Target, the large ribosomal subunit protein bL21 from Ferrimicrobium, possibly one domain of it: MYAVVDVGSKQAKVFEGRTVLVERIHALAGDEVSLRPVLFVDDDRVLARSDELARVTVRGEIVDEVKGTKVIGFRYKSKANERKHFGHRQKYTRVKITSIVAE
Starting binder, a nanobody, numbered sequentially along the chain shown: QVQLVESGGGSVQAGGSLRLSCAASGSTSNVFLMGWFRQAPGKEREGVAALDTGDGKTYYADSVKGRFTVSLDNAKNTVYLQMNSLKPEDTALYYCAALAFDPPYPETLYVDIYWGQGTQVTVSA

The site on bL21 is a mixed surface. Its strands offer greasy side chains, among them Val4, Val7, Leu21, Leu39 and Val41, along with the aromatic Tyr2 and Tyr92. Basic residues, including Lys10, Lys13, Arg18 and Arg49, lie among them, and a loop carries three acids in a row, Asp42, Asp43 and Asp44. In the starting nanobody, CDR3 ran alongside the strands: the backbones of Glu107, Leu109 and Val111 hydrogen-bonded to those of the target's Leu21, Lys13 and Gln11. CDR2 faced the acidic loop, with Lys57 in a salt bridge to Asp43 and Tyr59 packed nearby. Phe32 in CDR1 lay against Tyr2 and Lys13, while the framework residue Glu46 formed a salt bridge with Arg49. The structures and the binding effects described here were all computed, not measured; they are plausible, but remain predictions.

The first design carried two CDR3 mutations, E107L and Y110S, and was predicted to bind far more weakly, so the start remained the working design. Tyr110 had packed on the target's Val7, Lys10 and Val22 and hydrogen-bonded to the backbone of Glu23; Glu107 had lain against Leu21. The model could not place either replacement reliably. Serine is probably too small to fill the space of a tyrosine ring, but the two effects cannot be separated.

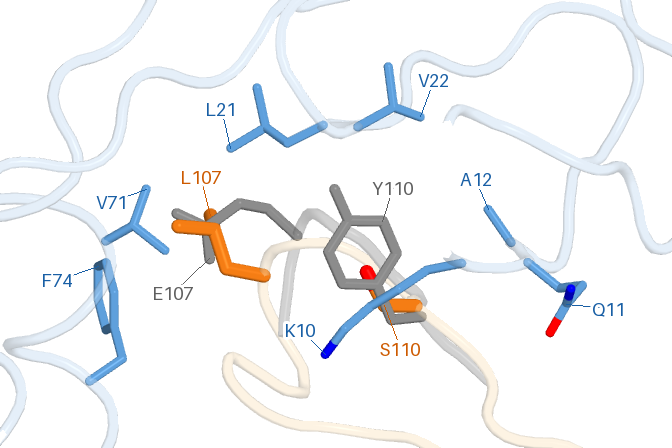
Close-up of E107L and Y110S, with the old side chains gray, the new ones orange and target residues including Lys10, Leu21 and Val22 blue. Only one of the repeated predictions is pictured each time, with dashes for its possible hydrogen bonds; the text follows the consensus of the predictions, so the two can differ.

Next came P106R and L109D, also in CDR3. Predicted affinity increased, and this became the working design. Asp109 kept the backbone pairing with the target's Lys13 and added a salt bridge to Arg18, a sensible match of opposite charges. Arg106, like the proline before it, had no steady partner on the target. The salt bridge makes L109D the easier change to explain, though the pair was tested together.

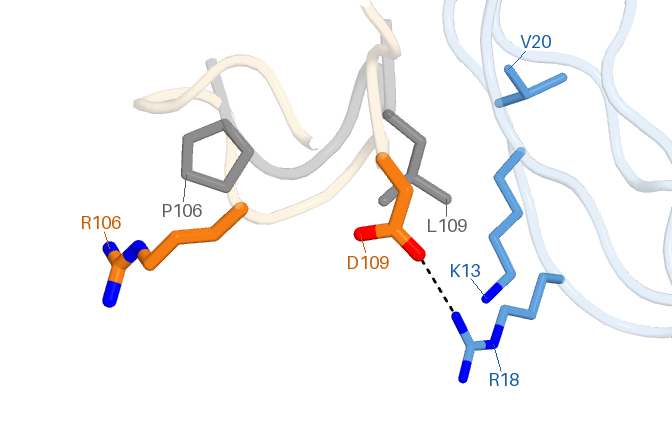
Close-up of P106R and L109D near the target's Lys13, Arg18 and Val20.

In CDR1, F32W left predicted binding about the same and was not carried forward. Phe32 packed on the target's Tyr2 and Lys13. Trp32 kept both contacts, reached Val4 and hydrogen-bonded to Tyr2, while the binder's Glu44 lost its packing on Arg49. The extra contacts brought no clear predicted gain.

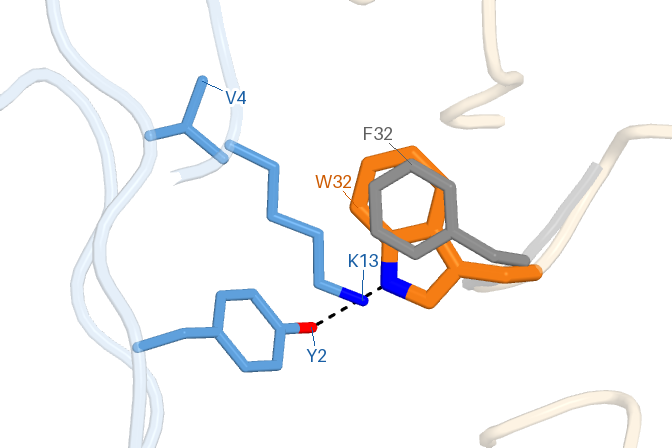
Close-up of F32W with the target's Tyr2, Val4 and Lys13.

The mutation F101L, in CDR3, was predicted to strengthen binding, and it joined the working design. Both the old phenylalanine and the new leucine packed on the target's Lys13, and the only other listed change was a lost contact between the binder's Tyr59 and Asp42. The contacts do not explain the improvement.

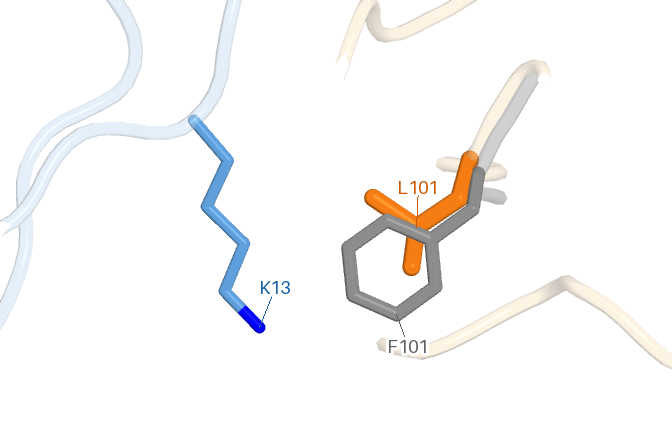
Close-up of F101L beside the target's Lys13.

With K57R in CDR2, predicted binding was essentially unchanged, and the working design stayed as it was. Lys57 packed on the target's Asp43 and hydrogen-bonded to its backbone; Arg57 formed a salt bridge with the same residue instead. Either way a positive charge faced an acid, which may be why the swap mattered so little.

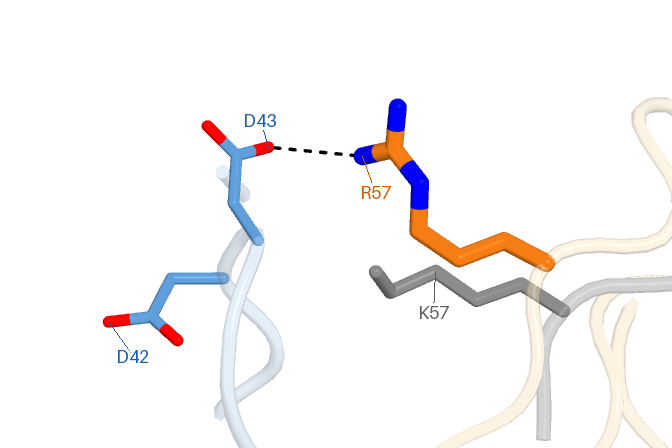
Close-up of K57R with the target's Asp42 and Asp43.

Two CDR3 mutations, L99D and Y110K, followed together, and the design was predicted to impair binding severely; it was dropped. Leu99 had made only light contact with the target's Val4 and Leu39, whereas Tyr110 packed on Val7 and Lys10 and hydrogen-bonded to the backbone of Leu21. Neither new side chain could be positioned with confidence. A negative charge beside Val4 and Leu39 is a likely liability, but Y110K may have done as much harm.

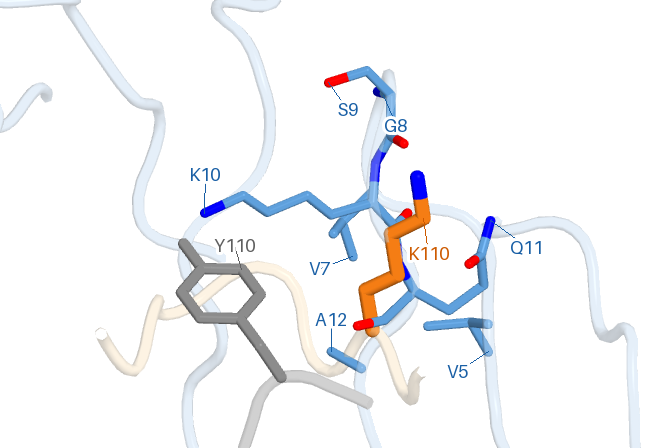
Close-up of Y110K, laid onto the earlier design's pose, with target residues including Val7, Lys10 and Gln11.

The next design paired Y59R in CDR2 with L99F in CDR3. It was predicted to bind more tightly and became the working design. Arg59 kept the contacts of Tyr59 with the target's Val41, Asp44, Arg45 and Val46, and added packing on Asp42 and a hydrogen bond to that residue's backbone. A positive side chain plausibly suits this acidic loop. Phe99 packed firmly on Leu39, where leucine had made only slight contact. Elsewhere, the binder's Ala50 now packed on Val46, and Asp109 was again seen in its salt bridge with Arg18. The result alone could not divide the credit.

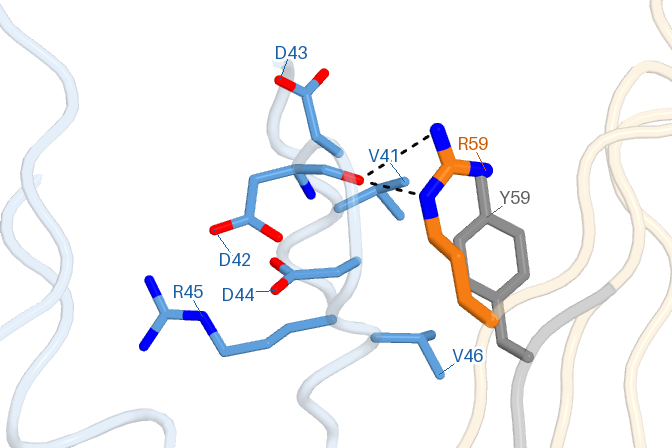
Close-up of Y59R with the target's Val41, Asp42, Asp43, Asp44, Arg45 and Val46.

F99Y then tested the new aromatic position in CDR3, with no real change in predicted affinity, and Phe99 was retained. Tyrosine packed on the target's Leu39 just as phenylalanine had. The added hydroxyl found no listed partner there, consistent with a neutral result.

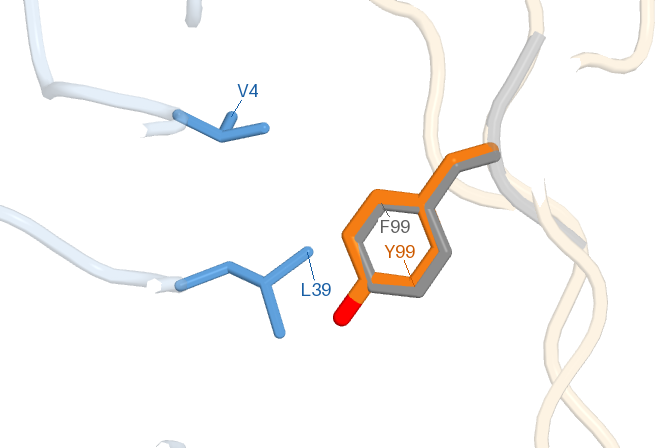
Close-up of F99Y with the target's Val4 and Leu39.

R59Y put the original CDR2 tyrosine back while leaving Phe99 in place. Predicted binding was weaker, so Arg59 stayed. Tyr59 still packed on the target's Val41, Arg45 and Val46, but it lost the hydrogen bond to the backbone of Asp42 and the packing on Asp42 and Asp44, touching Asp43 instead. Ala50 also lost Val46. This single change supports arginine over tyrosine at position 59; how much Phe99 had contributed remained open.

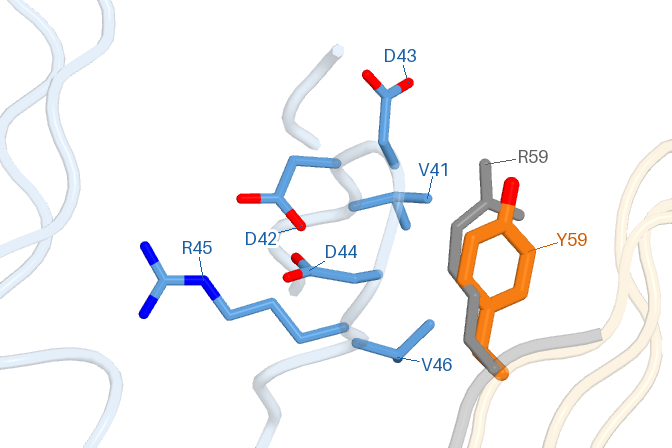
Close-up of R59Y with the target's acidic loop, Asp42 to Asp44, and its neighbors Val41, Arg45 and Val46.

L33Q in CDR1 was combined with L101I in CDR3, and the design was expected to bind far more weakly; the working design did not change. Leu33 had lightly touched the target's Tyr2, Leu39 and Val41, and Leu101 had packed on Lys13. No trustworthy placement emerged for either replacement. Glutamine's polar side chain is probably a poor fit beside Leu39 and Val41, though the share owed to L101I is unknown.

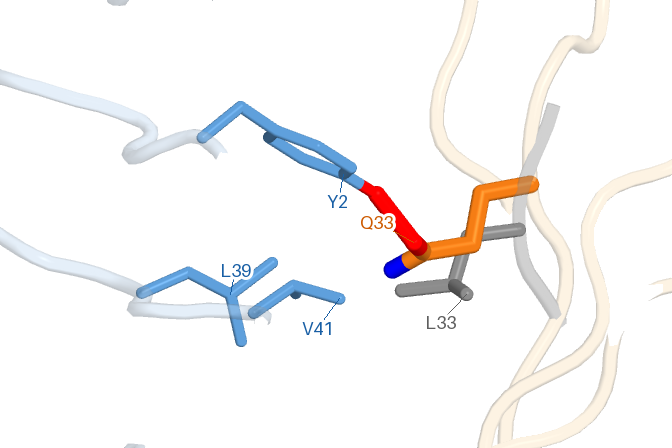
Close-up of L33Q with the target's Tyr2, Leu39 and Val41.

At the same CDR1 position, L33F was predicted to weaken binding and was left behind. Phe33 packed well on the target's Leu39, Val41 and Val46, and Phe99 gained contact with Val4. Yet Glu44 lost its hydrogen bond to the backbone of Ser50, and Lys57 lost both its packing on Asp43 and its hydrogen bond to that residue's backbone. The larger ring may have gained greasy contact at the expense of these polar ones.

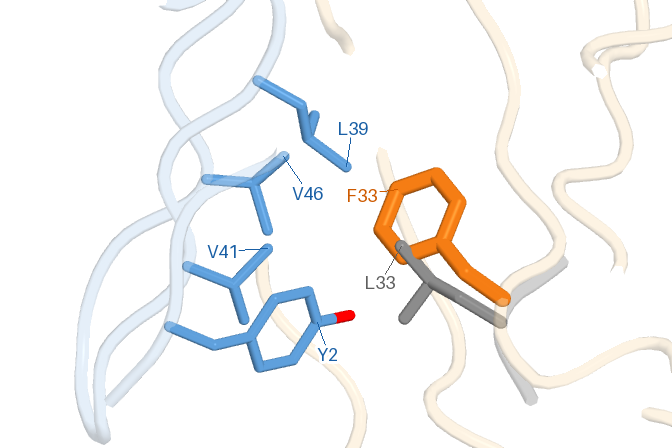
Close-up of L33F with the target's Tyr2, Leu39, Val41 and Val46.

R106S and Y110R, both in CDR3, came next. Predicted affinity decreased, and neither was kept. Arg106 had sat near the target's Lys10, a like charge, and Ser106 relieved that without gaining a steady contact. Arg110 only grazed the surface that Tyr110 had packed on, and the hydrogen bond to the backbone of Leu21 was gone. Glu107 also lost its hydrogen bond to Thr19 and its salt bridge with Arg94. Losing the tyrosine's contacts is a reasonable explanation, but the pair was not separated.

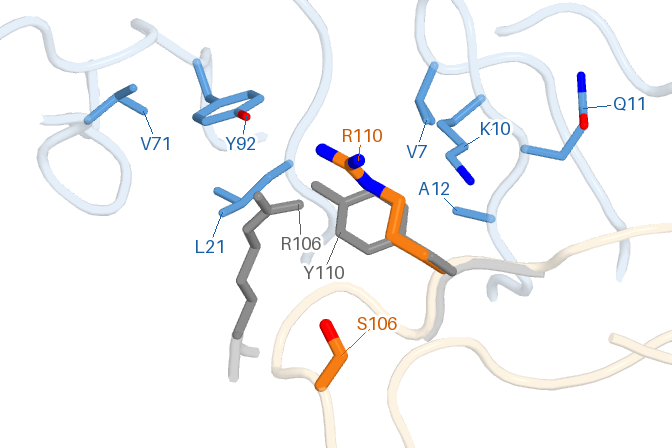
Close-up of R106S and Y110R with target residues including Lys10, Leu21 and Tyr92.

Y110M changed that CDR3 tyrosine alone, and it too was predicted to bind more weakly, leaving the working design in place. Met110 packed on the target's Lys10, Val22, Glu23 and Tyr92, so contact was not lacking. Its side chain, however, cannot replace the tyrosine hydroxyl's hydrogen bond to the backbone of Leu21. Glu107 again lost its links to Thr19 and Arg94, as well as its packing on Leu21.

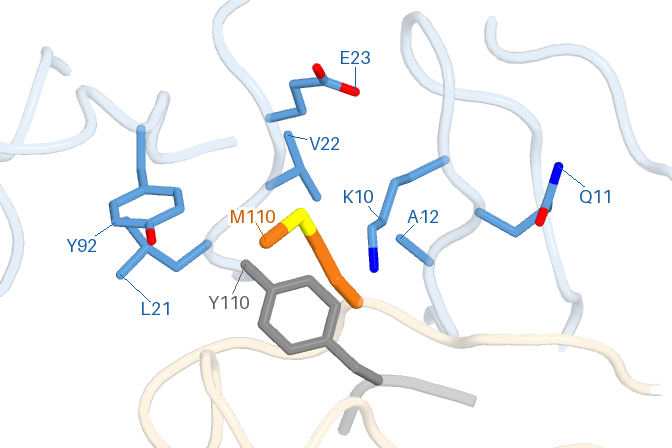
Close-up of Y110M with target residues including Lys10, Leu21, Val22 and Tyr92.

The mutations R59Y and R106P restored two starting residues, in CDR2 and CDR3. The design was predicted to impair binding greatly and was rejected. Tyr59 again lacked the hydrogen bond to the backbone of the target's Asp42. Pro106 packed on Gly68 and Tyr92, but Glu107 lost its hydrogen bond to Thr19 and its packing on Leu21. Since R59Y alone had a smaller predicted cost, proline at 106 probably added to the loss, despite its new contacts.

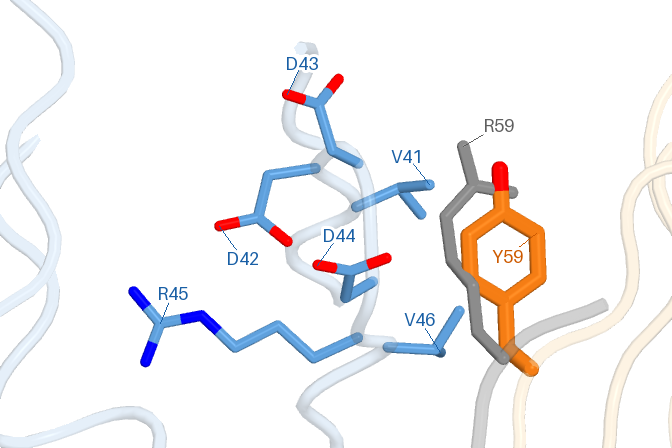
Close-up of R59Y with target residues Val41 to Val46.

F32Y in CDR1 was joined with K57R in CDR2, and predicted binding was weaker; the working design held. Tyr32 packed on the target's Tyr2 and Lys13 as Phe32 had, and Arg57 again made a salt bridge with Asp43. Farther off, Leu101 lost Lys13, Asp109 lost its salt bridge with Arg18, and Val111 lost Val4. K57R had been neutral earlier, which casts some suspicion on F32Y, but the direct contacts at position 32 do not show why.

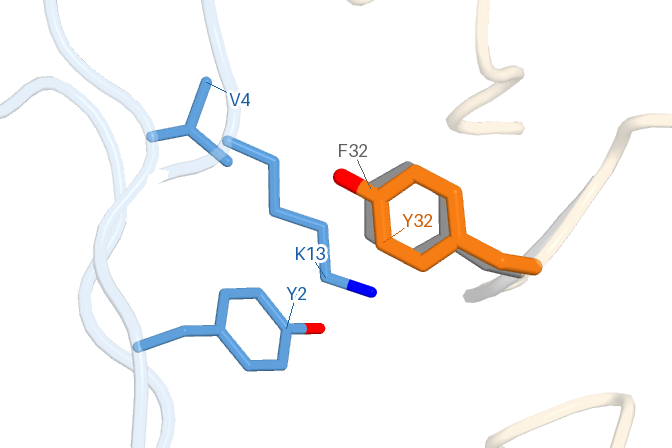
Close-up of F32Y with the target's Tyr2, Val4 and Lys13.

The last design carried L101F and Y110K in CDR3 and was predicted to weaken binding markedly, so it was not adopted. Phe101 still packed on the target's Lys13. Lys110 kept contact with Val7 and Lys10 but lost the hydrogen bond to the backbone of Leu21, and it placed a positive charge near another at Lys10, a probable penalty. Glu107 lost Thr19 and Arg94 once more. The two mutations' shares remain unresolved.

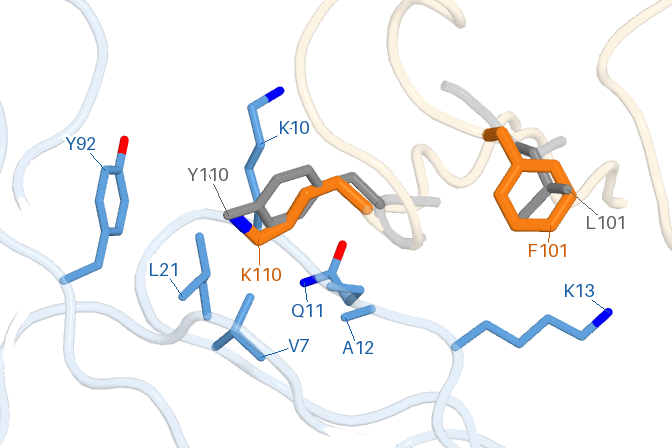
Close-up of L101F and Y110K with target residues including Val7, Lys10, Lys13 and Leu21.

The best design overall was therefore the one that took up Y59R, L99F, F101L, P106R and L109D, with a predicted affinity far above that of the start: QVQLVESGGGSVQAGGSLRLSCAASGSTSNVFLMGWFRQAPGKEREGVAALDTGDGKTRYADSVKGRFTVSLDNAKNTVYLQMNSLKPEDTALYYCAAFALDPPYRETDYVDIYWGQGTQVTVSA

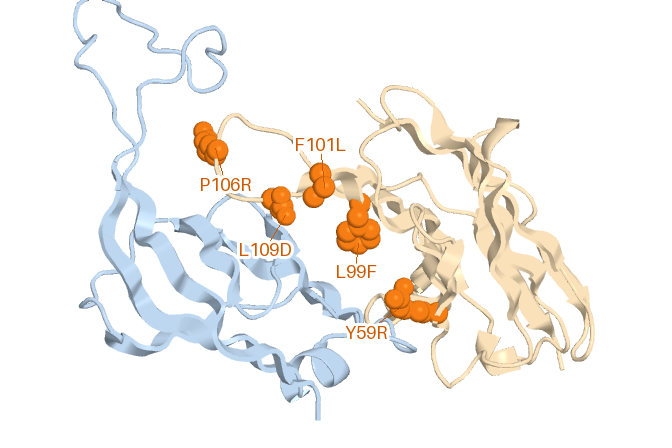
The whole final complex, with the target pale blue, the binder pale orange and the side chains that differ from the start shown as orange spheres.

The predictions favor a binder that meets each part of this bL21 surface in kind. Against the acidic loop, they favor a positive side chain at 59, where arginine outdid tyrosine, and at 57, where lysine and arginine looked interchangeable. Beside Leu39, position 99 suits an aromatic, phenylalanine or tyrosine, while a charge there is a risk. Position 33 is best left as leucine: phenylalanine was predicted to be worse, and glutamine did badly in a paired test. At 32, phenylalanine or tryptophan should serve, with tyrosine in doubt.

In CDR3, Tyr110 looks hardest to replace. It combines packing near Val7 and Lys10 with a hydrogen bond to the target's backbone, and serine, lysine, arginine and methionine all accompanied weaker predicted binding, methionine on its own. Asp109 is well matched to Arg18, and Glu107 to Thr19 and Arg94, though neither was tested alone. Leucine is favored over phenylalanine at 101, for reasons the contacts do not reveal. Arginine at 106 seems preferable to proline, but that rests on indirect evidence. Above all, the predictions advise against giving up Tyr110's hydrogen bond for bulk or charge, and against judging a mutation by its new contacts alone, since several designs gained packing and were still predicted to bind more weakly.